Refining a helical minibinder against a VapC family toxin

The target was a VapC family toxin from a type II toxin-antitoxin system of Sphingomonadales, with the sequence: MIIIDTSTWVDHFRGIDTLLDSPPVQSVRRLLHPFVYGELLLSGLPKNSAVREILQDLQMAPIAEPSEVAAFIEWAGLAGTGVGYVDAHLLVSARMLENGRLLTQDRNLMAQAQRLDMAYQP

The starting binder was a 64-residue minibinder with the sequence: MSREEIVERVARELAFNLRTILARLVVKTGKSQEEVVKSPEFIEKAEKKIDEYSEELKEELKSA

One side of the site comprised target H12, F13 and R14, the loop carrying G15 and D17, and the helical residues L20, D21 and Q26. The other comprised target N48, in a loop, and the helix carrying S49, A50, V51, E53 and I54. The binder laid its first helix across both sides, and its second helix contributed Q33. All structures and binding outcomes described here were computed by a model that judged predicted interfaces, and none was measured.

The first design combined E13R, L22N and A23S in the binder's first helix, and the prediction was a large loss in affinity relative to the starting baseline. Binder E13 had rested against target Q26, while L22 and A23 had met target A50. The model could not place the variant reliably, so its new contacts were unknown. Polar side chains may have suited the methyl group of target A50 poorly, but no single change could be blamed.

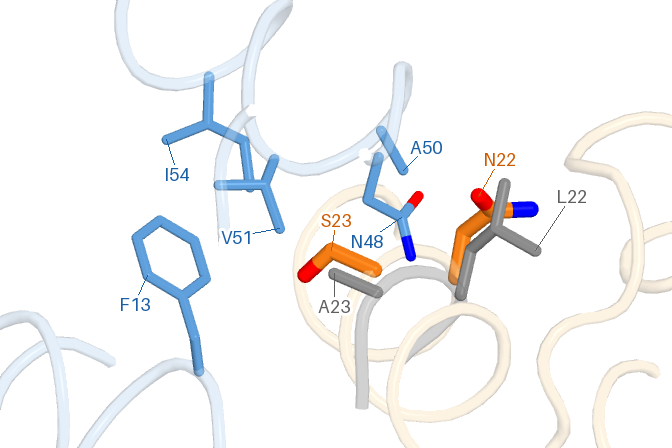
A23S and L22N near target N48, A50 and V51, with old side chains in gray, new ones in orange and target residues in blue. In every panel, a dashed line is a polar contact in that particular model; some don't hold up in repeat predictions, and the text doesn't count them.

The R24K mutant was predicted to bind far less avidly than the baseline. Binder R24 had formed a salt bridge with target D21 and hydrogen bonds to the target's H12 side chain and the backbone of H12 and D17. Lysine retained the positive charge, yet no dependable complex emerged. The position probably needed arginine's flat guanidinium group, which can donate hydrogen bonds in several directions at once.

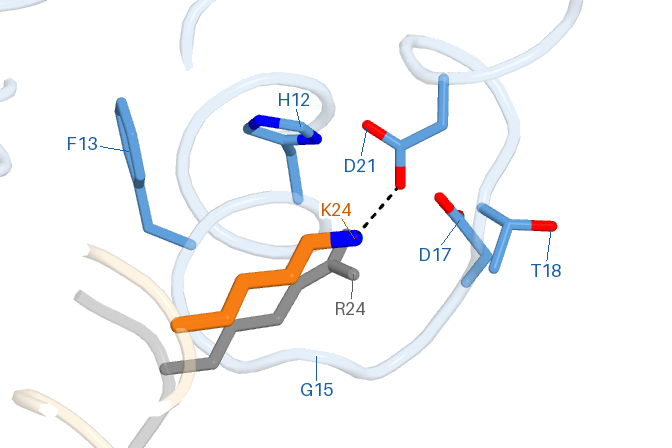
R24K beside target H12, D17 and D21.

With E13G, R24Y and Q33P in place, the modelled binder held the target much more loosely. Tyrosine could not supply the salt bridge of binder R24, and proline lacked the amide with which binder Q33 had bonded to target S49 and the backbone of A50. Glycine and proline also tend to destabilize helices, so any of the changes could have contributed.

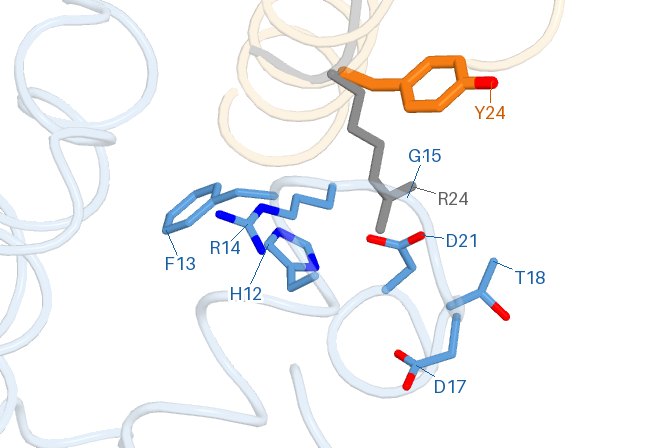
R24Y overlaid on the earlier design's pose, with target H12, F13, D17 and D21.

The computed effect of R19K on binding, judged against the baseline, was an improvement. Binder R19, in the first helix, had lain against target E53 and I54 and formed salt bridges with E53 and D57. Lysine kept the contact with target I54 and the bridge to D57 but let go of E53. These contacts did not explain the gain. R19K was carried forward in the new baseline.

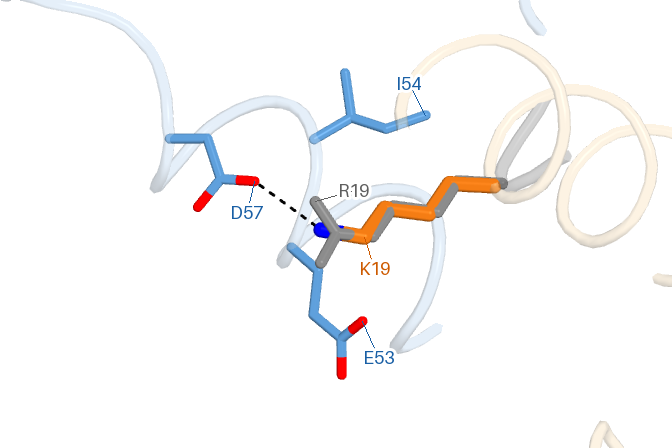
R19K beside target E53, I54 and D57.

With V26A, the binder was expected to bind much less tightly. Binder V26, toward the end of the first helix, had leaned on target N48, and with alanine the model found no convincing arrangement of the two proteins. Because the change was made alone, it suggested that this position needed more than a methyl group to reach the target loop.

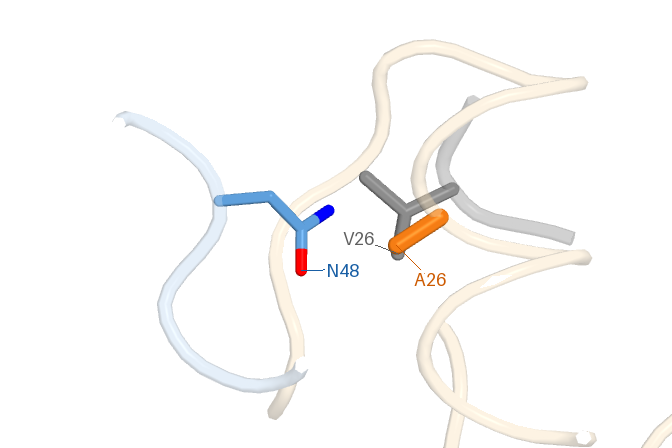
V26A next to target N48.

The variant with T20Y, A23N and V26S was predicted to bind far less tightly than the baseline. Binder T20 had hydrogen-bonded to target H12, and binder A23 had sat close enough for a backbone hydrogen bond with target N48. Tyrosine and asparagine may have crowded this close approach, while serine shortened binder position 26 much as alanine had. No trustworthy structure was available to separate these possibilities.

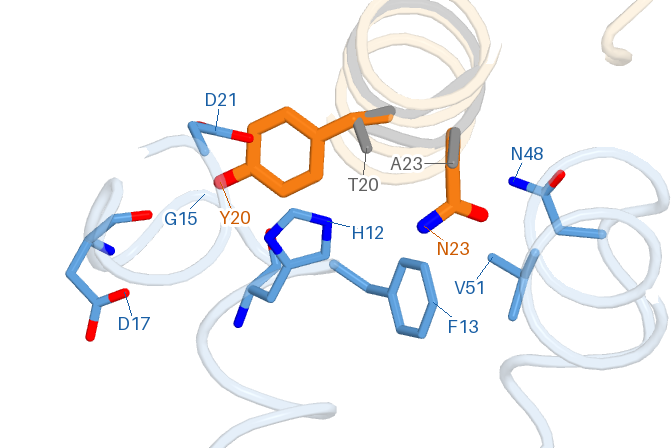
T20Y and A23N superimposed on the earlier design's pose, with target H12, D21, N48 and V51.

The design with K19R, A23Y and R24L, assessed against the target, showed a large computed loss in affinity. It reversed the favorable change at binder position 19, put a bulky ring where alanine had met target A50, and replaced the bonding group of binder R24 with hydrocarbon. Each was a plausible liability, and none was kept.

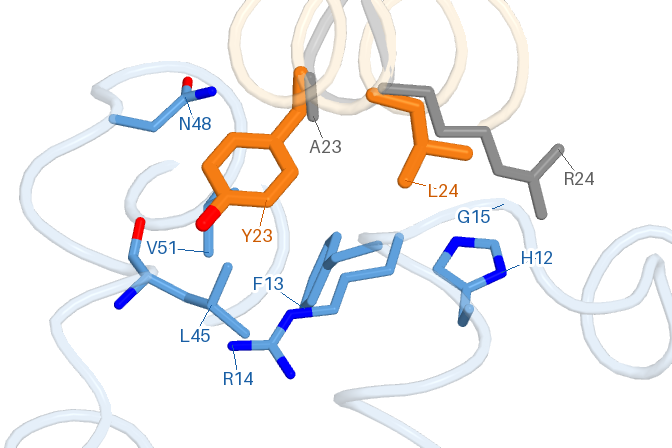
R24L and A23Y overlaid on the earlier design's pose, with target H12, F13, L45 and N48.

The V27I mutant was expected to bind about as avidly as the baseline. Binder V27 had touched target R14, whereas the larger isoleucine touched target F13. Meanwhile binder R24 lost its own contact with target F13, and binder K19 gained one with target E53. The extra carbon seemed only to redistribute the packing, and valine was retained.

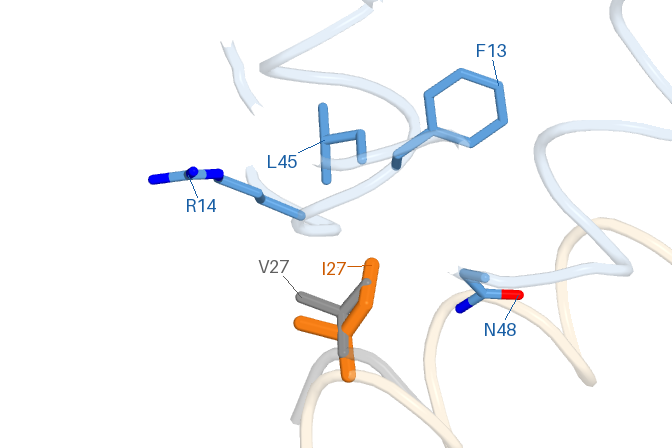
V27I among target F13, R14, L45 and N48.

Once K19M, T20R and A23R were introduced, the binder was predicted to bind far more loosely. Methionine could not preserve the salt bridge to target D57, and long, charged arginines replaced the small residues facing target H12 and A50. Crowding was a reasonable inference, although the variant's position on the target was too uncertain to confirm it.

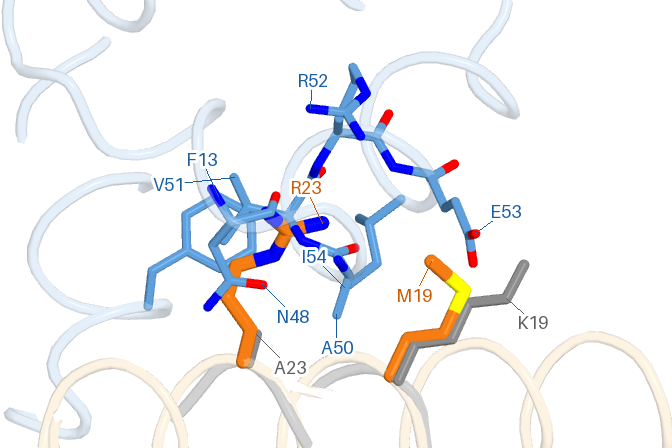
K19M and A23R placed on the earlier design's pose, with target N48, A50, E53 and I54.

The modelled effect of E13Q, F16W and L22I on binding was roughly neutral. Binder Q13 still met target Q26, and binder I22 still met target A50. Binder F16 had nestled among target W9, H12, L20, R30 and I54. Tryptophan exchanged target L20 for Q26 and added a hydrogen bond to target D21. This patch apparently had room for a larger aromatic ring, but the combination brought no clear benefit and was not adopted.

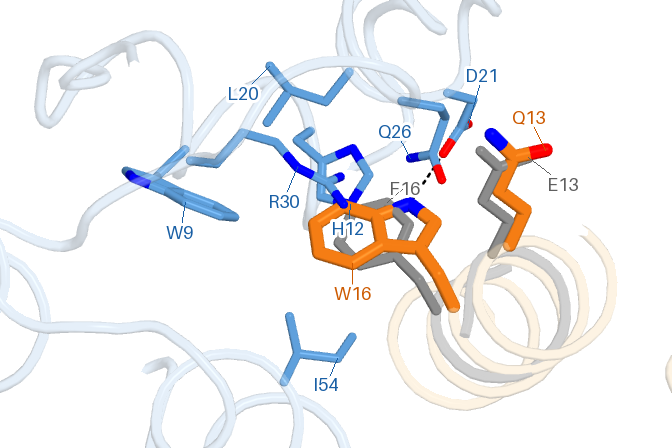
F16W and E13Q with target W9, H12, L20, D21, Q26, R30 and I54.

With E13Q, R24K and Q33E, the binder was expected to bind much less tightly. E13Q had been tolerated in the preceding combination, whereas R24K had been very damaging alone, so the loss of arginine's bonds around target H12 was the likeliest cause. Any added cost of placing a negative charge beside target S49 could not be determined.

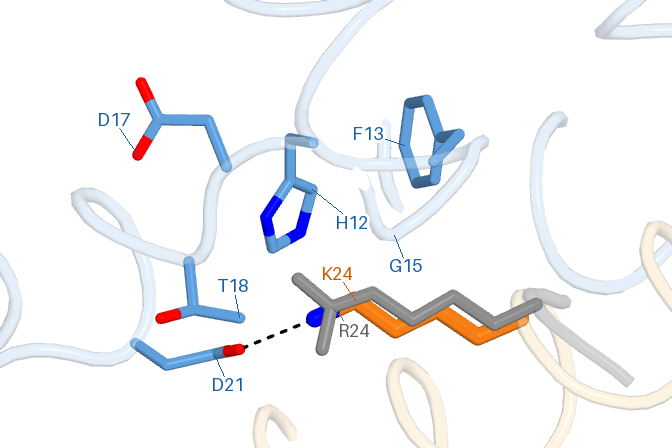
R24K with target H12, F13, G15, D17 and D21.

The variant with E13F, A23R and Q33K was predicted to bind far more weakly than the baseline. Although binder R24 was intact, no reliable complex was obtained. Arginine may again have been too large for the space beside target N48 and A50. The ring introduced near target Q26 and the loss of glutamine's bonds near target S49 were also possible causes.

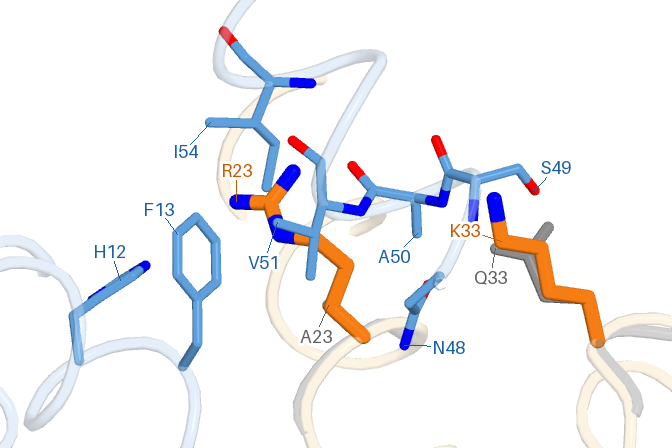
A23R and Q33K overlaid on the earlier design's pose, with target N48, S49, A50 and V51.

For the design with F16L, R24H and Q33T, the model returned a large loss in affinity. Leucine removed the aromatic ring facing target W9 and H12, and threonine offered less reach toward target S49 than glutamine. Histidine, shorter than arginine and mostly uncharged at neutral pH, was unlikely to sustain the bridge to target D21. The baseline still carried only R19K.

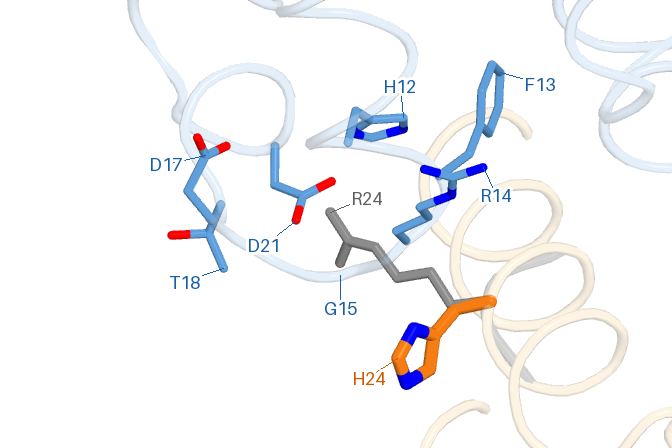
R24H superimposed on the earlier design's pose, with target H12, G15, D17 and D21.

The mutant with K19L, L22I and Y53K was predicted to bind more avidly than the baseline. Binder L19 gave up the salt bridge to target D57 and instead fitted against target A50, E53 and I54. Binder I22 maintained contact with target A50, although binder A23 lost it. Binder position 53, in the third helix, only grazed target Q26 before and after. Nonpolar packing along the target helix may have been worth more than the salt bridge, but the changes were not tested separately. All three entered the baseline.

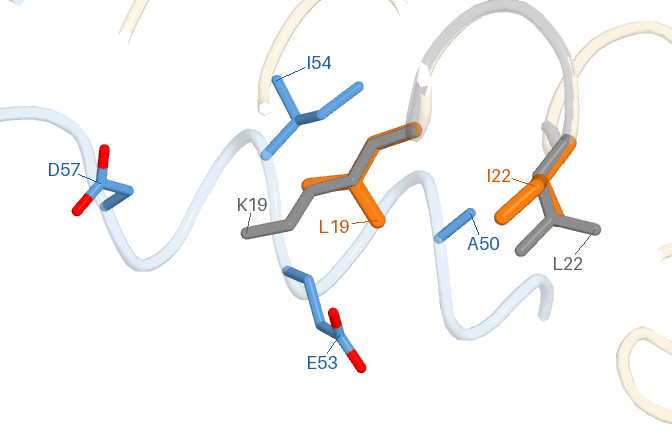
K19L and L22I against target A50, E53, I54 and D57.

After the change V26I, the modelled binder held the target about as before. Isoleucine rested on target N48 as valine had, and binder A23 regained contact with target A50. Together with V26A, this suggested that the position needed some bulk but gained little from one more carbon. The change was not kept.

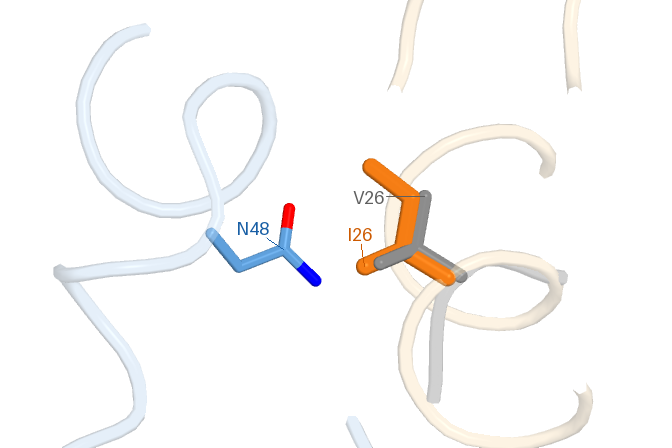
V26I next to target N48.

The predicted effect of N17D, V26Q and K53L, judged against the baseline, was an improvement in binding. Binder Q26 preserved the contact with target N48 and added hydrogen bonds to the target's S49 side chain and the backbone of S49 and A50. An amide suits the start of a helix, where backbone groups often lack partners, so these bonds may have contributed. Binder D17 kept the hydrogen bond to target Q26 but brought a like charge close to target D21, and binder L53 made no consistent contact.

The neighbors adjusted as well. Binder A23 now touched target A50 and V51, and binder V27 reached target L45. In exchange, binder L19 left target A50, binder A23 lost its backbone bond with target N48, and binder Q33 lost its bond to the backbone of target A50. The gain belonged to the three changes together, and all were retained.

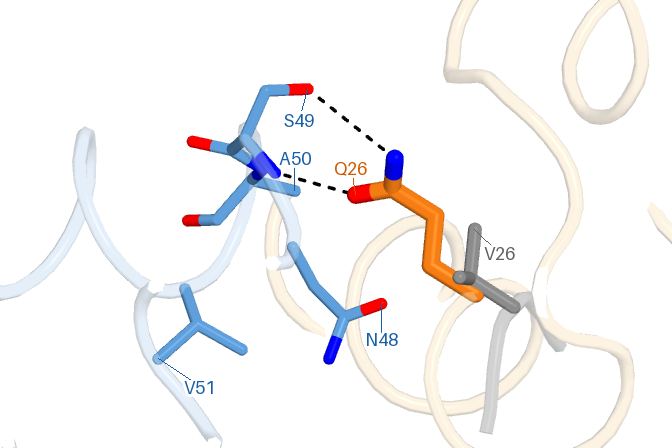
V26Q beside target N48, S49, A50 and V51.

This was the best design overall, and it was predicted to bind far more tightly than the start. It carried N17D, R19L, L22I, V26Q and Y53L, giving the sequence: MSREEIVERVARELAFDLLTIIARLQVKTGKSQEEVVKSPEFIEKAEKKIDELSEELKEELKSA

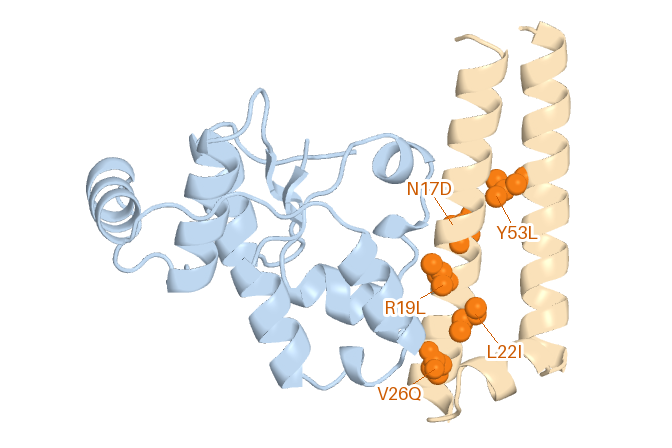
The whole final complex, with the target in pale blue, the binder in pale orange and side chains that differ from the start as orange spheres.

Against this target, the predictions favored a helix anchored by arginine at binder position 24, bonded to target H12, D17 and D21. Even lysine was a poor substitute. They also favored enough length at binder position 26 to reach target N48: valine and isoleucine served, alanine did not, and glutamine in the best design added bonds to the start of the adjoining target helix. Along that helix, lysine was preferred to arginine at binder position 19, and the best designs used nonpolar L19 and I22. An aromatic ring at binder position 16 covered the patch around target H12 and I54, and binder position 27 accepted valine or isoleucine.

The predictions argued chiefly against replacing binder R24 or shrinking binder position 26. They also favored keeping the small A23 and the hydrogen-bonding T20 and Q33 of the binder. Every design that altered one of those three fared much worse, although none of them was ever changed alone.